User: Which surface of the WGR domain-containing protein from Methylobacterium tardum does this nanobody cover?

Target: MQSQCVTYRVLERLDGRFDIEVTGTNGFTVQREGFTSVTEADAALRDLRAALSIRRWHLVPQGGPALA

Starting nanobody: QVQLVESGGGLVQAGGSLRLSCAASGRTSSLYAMGWFRQAPGKEREFVAAIRWSDGTTYYADSVKGRFTISRDNAKNTVYLQMNSLKPEDTAVYYCAASWFQASTYRNELPYAYWGQGTQVTVSS

Backbone model:
Amino acid sequence: MQSQCVTYRVLERLDGRFDIEVTGTNGFTVQREGFTSVTEADAALRDLRAALSIRRWHLVPQGGPALA
Amino acid sequence: QVQLVESGGGLVQAGGSLRLSCAASGRTSSLYAMGWFRQAPGKEREFVAAIRWSDGTTYYADSVKGRFTISRDNAKNTVYLQMNSLKPEDTAVYYCAASWFQASTYRNELPYAYWGQGTQVTVSS
Repeated sequence: MQSQCVTYRVLERLDGRFDIEVTGTNGFTVQREGFTSVTEADAALRDLRAALSIRRWHLVPQGGPALA
Repeated sequence: QVQLVESGGGLVQAGGSLRLSCAASGRTSSLYAMGWFRQAPGKEREFVAAIRWSDGTTYYADSVKGRFTISRDNAKNTVYLQMNSLKPEDTAVYYCAASWFQASTYRNELPYAYWGQGTQVTVSS
């Protein structure tokens, strides 16, 4: 079975907006910026998790589930 | 949320040309890039070409540079891959992919959340 875990974190900007950062196993990062709320970012993460699961990629919170 | 449909695949003799198309539908305004990957039987999927939406910057794998050209139409929801001087080693299933993420490069699979079903390209010797 060929699956990967990629990590994510939600970062609050100085202007009060939120960004999602996803990091691959090789340390490469990608971002989706400018969410207006944590709720909006969480909804986007649910959609992303579904899309990535088709590719057998799993989103895991950076720093573990206690932060989620 | 975004659907991608590839077309234009088929059988072609070595030295020939094909043009692949990928039509995106749904929430396409959220995309940062579109690109092409390919997978030959028994091999890992590999990057072929991509185009960044914001400024049209193109990216190519070394193995196709000079032979393949990625472009997009004025309607901005369709990308094309013009494949010239085809070789038997270009035989693969070609996948269109679209990036929901902003990235420093679009040569890696990580930015691409959305993928098409693939279209077969077979280059005979």

Model: It covers a set of beta strands and the helix beside them. The target's Val22, Phe28, Val30 and Leu48 form a hydrophobic patch, bordered by Gln31, Arg32 and Arg55. The binder meets it mainly through CDR3, with a little help from CDR1. Numbering is sequential along each chain and follows no antibody scheme. All structures and outcomes here are computed by a structural model, so they are plausible but untested.

User: What does Y32N+N108V+L110V do in the first round?

Model: Predicted affinity decreases sharply. In the starting binder, Tyr32 rests on target Arg32, Asn108 lies against target Phe28, and Leu110 sits among the target's Val6, Gly24, Phe28, Val30 and Trp57. The variant has no reliable placement. Valine may be too short to replace the leucine, but the three substitutions cannot be judged separately.

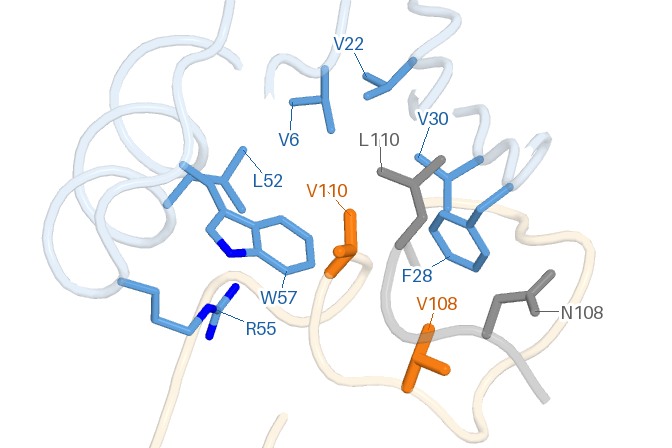
L110V and N108V near target Val6, Phe28, Val30 and Trp57, with old side chains gray, new ones orange and target residues blue. These views use one predicted model apiece and draw its polar contacts as dashes; the text counts only contacts that most of the models share.

User: What about E109H+A113N?

Model: It is predicted to bind worse than the start. Binder Glu109 forms a salt bridge with target Arg55 and touches target Trp57, whereas histidine only leans on the arginine. Binder Asn113 gains contact with target Leu48, and binder Arg27 pairs with target Glu40, but these apparently cannot offset the lost bridge and looser packing nearby.

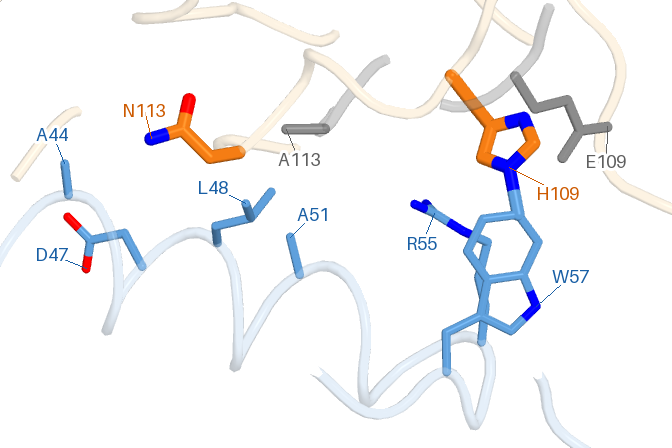
E109H and A113N beside target Leu48, Arg55 and Trp57.

User: How does F101V+T105S fare?

Model: It comes out far behind the start in the prediction. Binder Phe101 spans the target's Val22, Val30, Gln31, Arg32 and Leu48, while binder Thr105 touches target Phe28. The new contacts are uncertain, but valine probably cannot fill the ring's space between strands and helix.

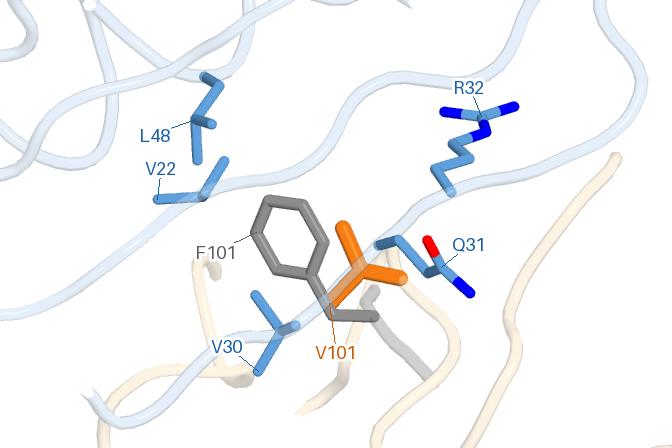
F101V among target Val22, Val30, Arg32 and Leu48.

User: And F101T+Y112F?

Model: The predicted effect is strongly negative, so the start remains the best design so far. No dependable pose emerges. Binder Tyr112 bonds to target Arg55 through its backbone, which phenylalanine could also do, so suspicion falls more on the small, polar threonine at 101.

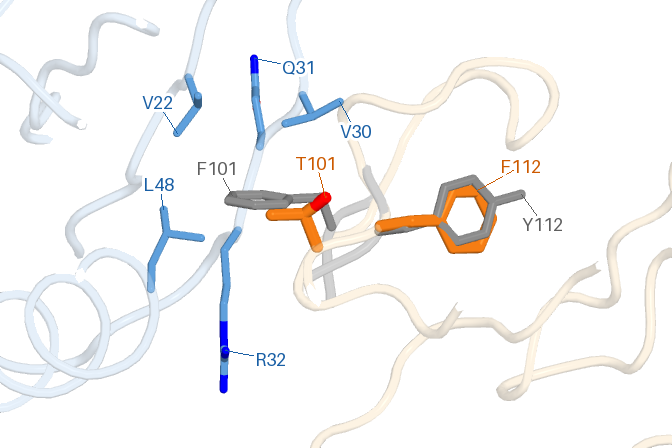
F101T and Y112F, with target Val22, Val30, Arg32 and Leu48.

User: What happens with F101Y+T105N?

Model: Predicted affinity increases, and this becomes the best design so far. Binder Tyr101 keeps most of the ring's contacts, touches target Ile20 in place of Val22, and forms a hydrogen bond to the backbone of target Ala44. Binder Asn105 lies on target Phe28 as threonine did. Elsewhere, binder Tyr114 gains a hydrogen bond to target Asp47, while binder Trp100 leaves the target's Phe35 and Ala44. A hydroxyl that finds a partner within a hydrophobic site plausibly explains the gain, though neither substitution is tested alone.

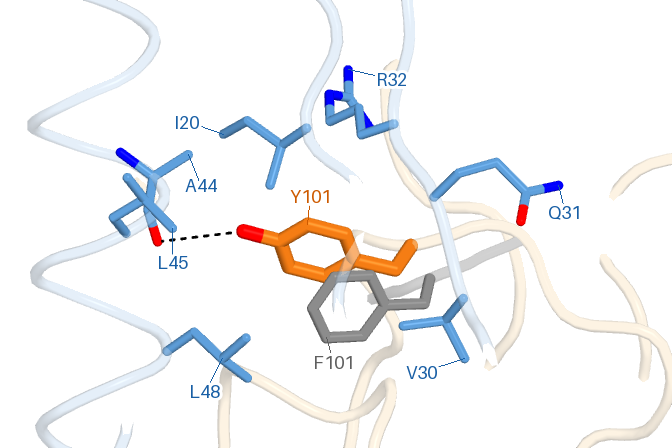
F101Y among target Ile20, Val30, Ala44 and Leu48.

User: With those carried forward, what does S30Q+S99A+Q102R do?

Model: It comes out ahead in the prediction and is now the best design so far. Binder Arg102 keeps the backbone hydrogen bond to target Gln31, adds a side-chain bond to it, and forms a salt bridge with target Glu33. Binder Gln30 bonds to target Arg32 as serine did, and position 99 makes no steady contact either way. The new charge pair is the likeliest contributor, but all three substitutions go forward together.

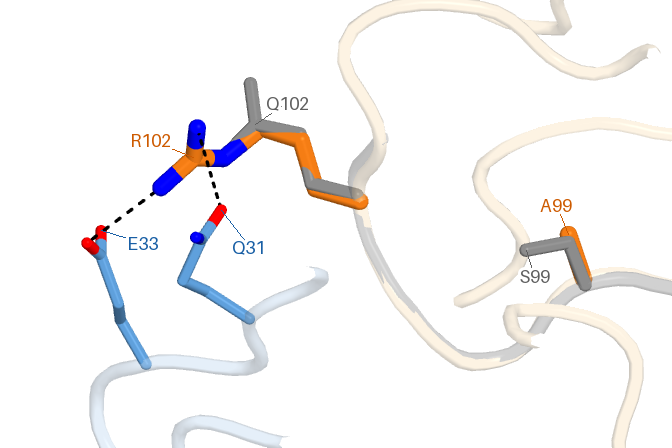
Q102R and S99A, with target Gln31 and Glu33.

User: How does Y101L+N108Y+P111Q compare with that?

Model: It is predicted to bind much worse. Binder Leu101 still touches the target's Val30, Gln31 and Leu48, but loses Ile20, Val22, Arg32 and the bond to Ala44. The binder's Tyr108 and Gln111 stay against target Phe28 and Val30, respectively. This suggests that hydrophobicity at 101 is not enough without the ring's reach.

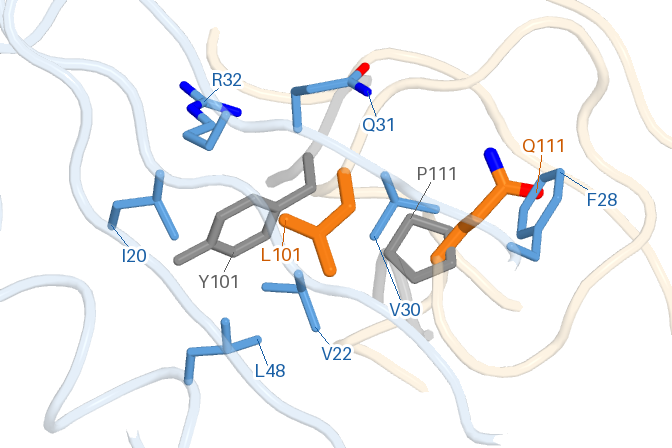
Y101L and P111Q near target Ile20, Phe28, Val30 and Leu48.

User: What is the result of R102Y+L110F+P111L?

Model: The combination is predicted to be very harmful, and the model cannot settle on a pose. Tyrosine at binder position 102 has no charge to pair with target Glu33. Phenylalanine may crowd the site of binder Leu110, and replacing binder Pro111, which rests on target Val30, may loosen the loop.

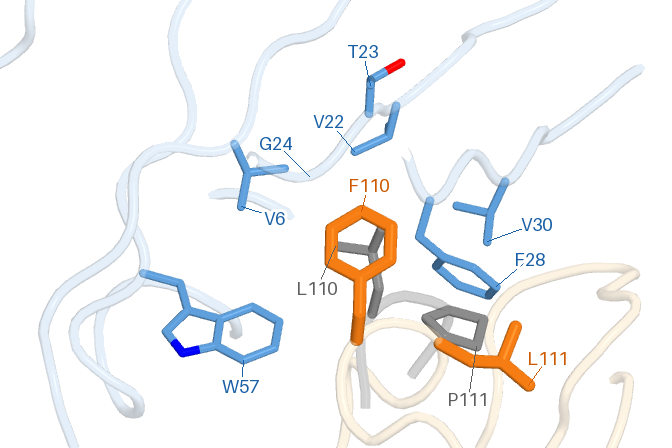
L110F and P111L near target Val6, Val22, Phe28 and Val30.

User: And R102E+L110F+Y112L?

Model: Predicted affinity drops steeply, with no trustworthy placement. Binder Glu102 would put a negative charge beside target Glu33, and the bulkier ring at 110 appears again. Binder Tyr112 only grazes the target's Leu48 and Ala51, so its contacts say little about replacing it.

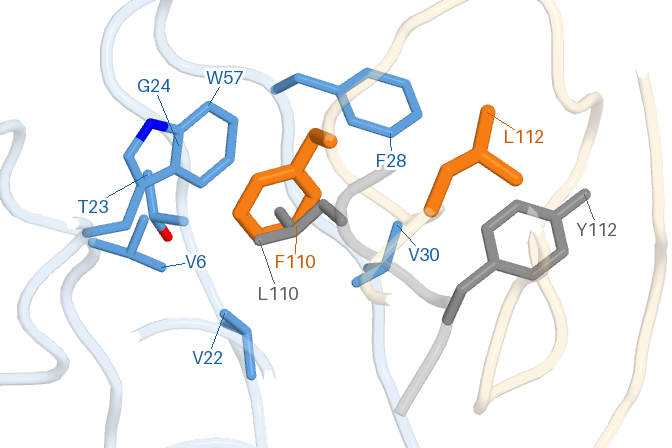
L110F and Y112L, with target Val6, Val22, Phe28 and Trp57.

User: What does W100D+R102S do?

Model: This pair falls far behind in the prediction. Binder Trp100 lies against target Arg32 and bonds to it through the backbone. Aspartate could in principle pair with that arginine, but no convincing complex forms. Losing both the broad indole surface and the salt bridge to target Glu33 may be the cause.

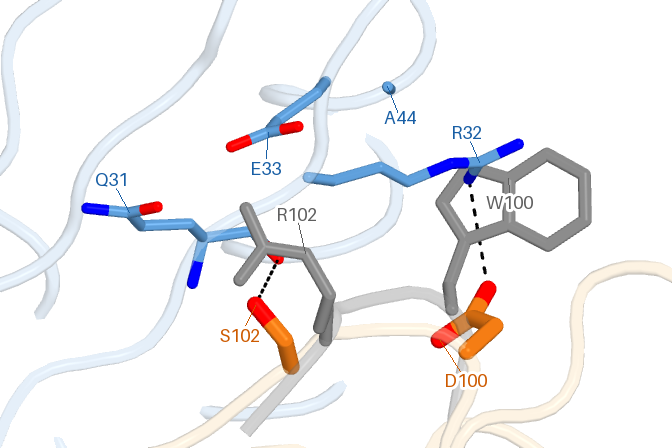
R102S and W100D beside target Gln31, Arg32 and Glu33.

User: How about Y101F+R102S?

Model: Binding is predicted to be much worse. Binder Phe101 retains most of the packing but loses target Ile20 and the bond to target Ala44. Binder Ser102 still bonds to the backbone of target Gln31, without a salt bridge to Glu33. The bond from binder Tyr114 to target Asp47 also disappears. These polar links seem to matter collectively, even with a ring still in place.

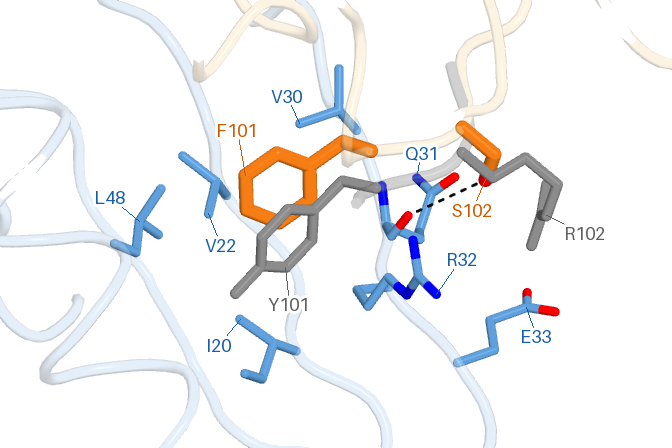
Y101F and R102S near target Ile20, Gln31, Glu33 and Leu48.

User: What follows from W100Y+Y101L+A113E?

Model: The predicted effect is heavily negative, and the new contacts cannot be read reliably. The binder gets a smaller ring against target Arg32 and loses the hydroxyl that reaches target Ala44. Binder Ala113 touches target Leu48, so glutamate there would bring charge to a hydrophobic spot, perhaps also repelling target Asp47.

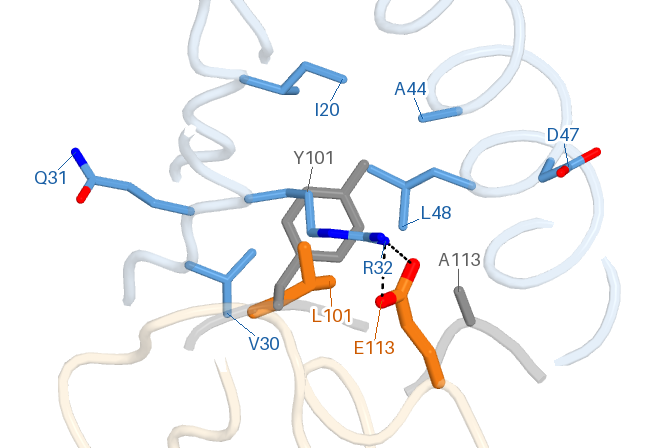
Y101L and A113E near target Ala44, Asp47 and Leu48.

User: Where does Y101H+Y112V land?

Model: It lands far behind in the prediction, without a credible pose. Histidine is aromatic, but shorter and more polar than binder Tyr101, so it probably cannot both fill the site and reach target Ala44. Valine at binder position 112 might also alter the loop's shape.

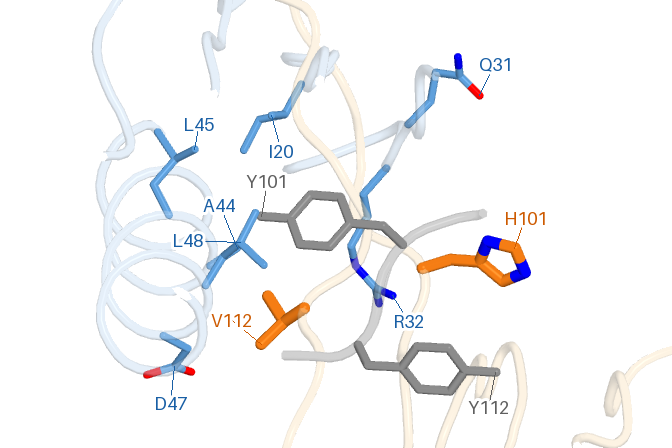
Y101H and Y112V laid onto the earlier design's pose, with target Ile20, Ala44 and Leu48.

User: What about A103V+P111V+Y112I?

Model: Predicted affinity decreases greatly, and the binder's placement is unresolved. Its Ala103 and Pro111 ordinarily sit on target Phe28 and Val30, respectively. All three replacements are hydrophobic, but they branch close to the backbone and may not suit this loop's conformation.

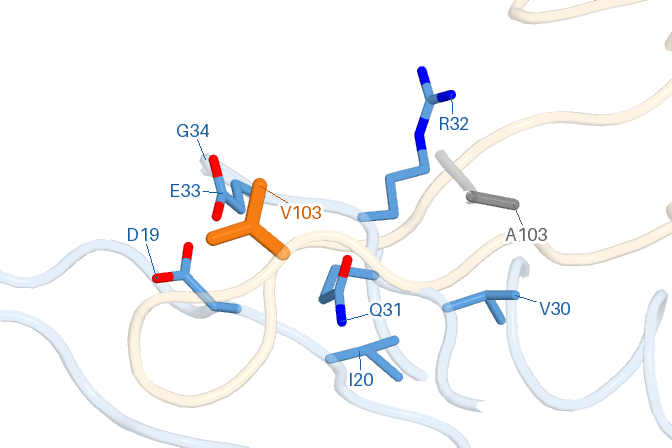
A103V laid onto the earlier design's pose, with target Val30, Gln31 and Arg32.

User: And S104V+N108E?

Model: The pair is predicted to be harmless, with essentially no change, and is not carried forward. Binder Val104 rests on target Phe28, which serine only brushed. Binder Glu108 keeps its contact with that ring and adds a hydrogen bond to target Asn26. The extra contacts bring no evident gain, possibly because water competes at the rim.

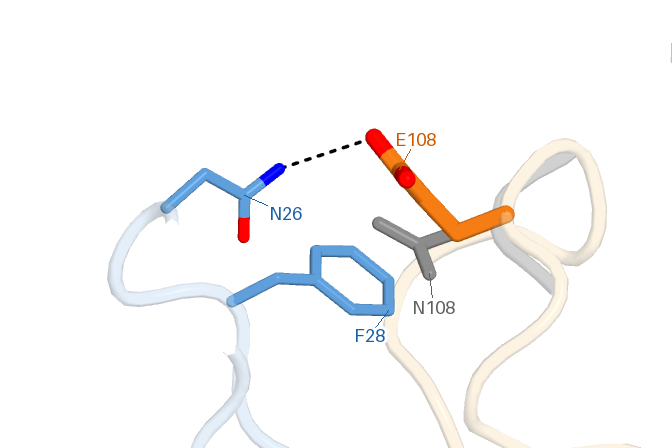
N108E beside target Asn26 and Phe28.

User: What does Y32F+L110I+Y114M do?

Model: It is predicted to bind far worse. Binder Leu110 touches the target's Val6, Val22, Phe28 and Val30, whereas isoleucine meets only Val30 and Trp57. Binder Met114 loses tyrosine's hydrogen bond to target Asp47 and hardly reaches it. Binder Phe32 settles against target Arg32, which apparently does not compensate for those losses.

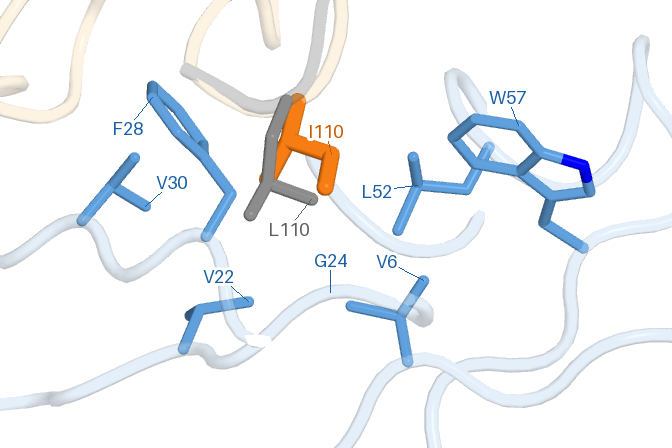
L110I among target Val6, Val22, Phe28, Val30 and Trp57.

User: How does P111A+Y114V turn out?

Model: These substitutions are predicted to be very harmful, leaving no well-defined pose. Alanine lacks the rigid ring that binder Pro111 sets against target Val30, and valine cannot reproduce the bond from binder Tyr114 to target Asp47. Either loss could be responsible.

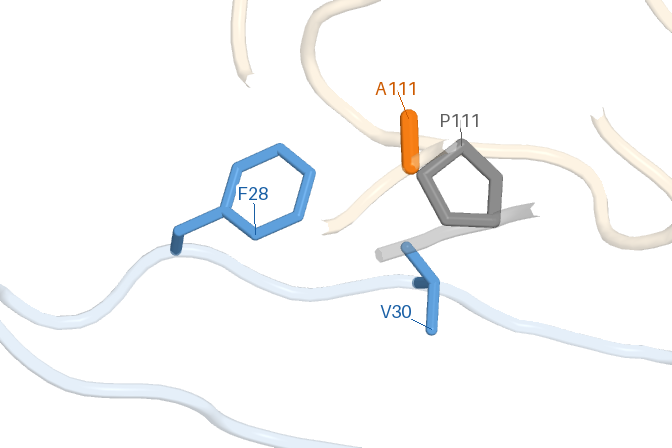
P111A beside target Phe28 and Val30.

User: What about W100Y+R102S?

Model: Predicted affinity decreases. Binder Tyr100 still lies on target Arg32 but loses the backbone hydrogen bond. Binder Ser102 keeps only its backbone pairing with target Gln31. The unchanged binder Tyr101 also loses its bond to target Ala44, suggesting that its neighbors help position it.

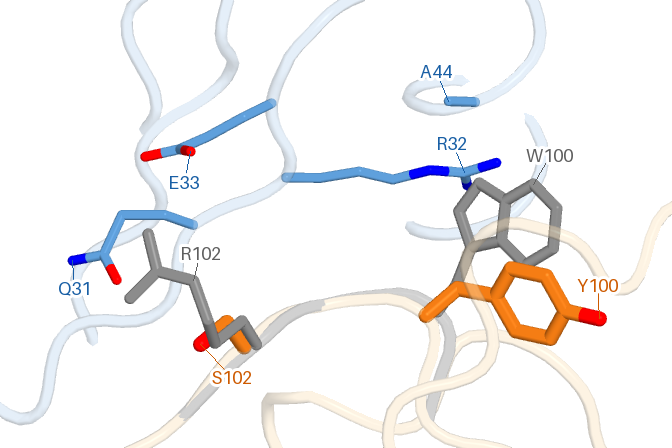
R102S and W100Y near target Gln31, Arg32, Glu33 and Ala44.

User: Which design is best overall?

Model: It is the design from round six, which carries S30Q+S99A+F101Y+Q102R+T105N. It is predicted to bind far better than the start, and its interface is modelled with confidence.

Final nanobody: QVQLVESGGGLVQAGGSLRLSCAASGRTSQLYAMGWFRQAPGKEREFVAAIRWSDGTTYYADSVKGRFTISRDNAKNTVYLQMNSLKPEDTAVYYCAAAWYRASNYRNELPYAYWGQGTQVTVSS

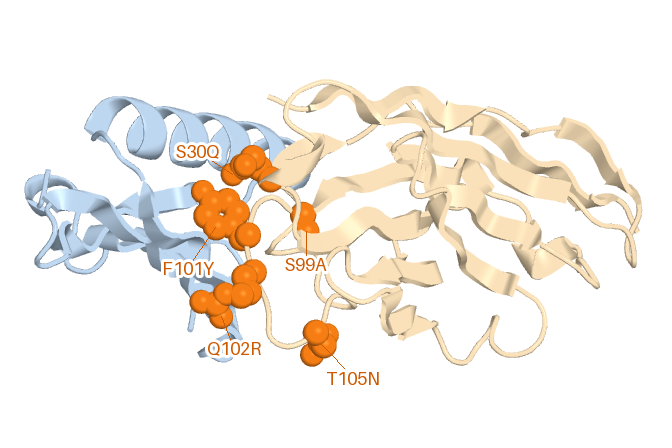
The whole final complex, with the target pale blue, the binder pale orange and side chains that differ from the start as orange spheres.

User: What does this target want from a binder?

Model: The predictions favor a CDR3 that fits the hydrophobic patch closely and pairs with the polar groups around it. At the center, binder Tyr101 fills the space between strands and helix and bonds to target Ala44. On either side, binder Trp100 covers target Arg32, and binder Arg102 supplies a positive charge for target Glu33 while its backbone pairs with target Gln31.

Further along, they favor the binder's Leu110 and Pro111 around target Val30, an acidic residue at 109 for target Arg55, a small one at 113 against target Leu48, and tyrosine at 114 for target Asp47. Binder positions 104, 105 and 108 appear to tolerate some change.

The predictions argue against shorter side chains at binder position 101, removing the positive charge at 102, and reshaping 110 to 112, even with other hydrophobic residues. Because every round combines substitutions, each preference for a single position remains an inference.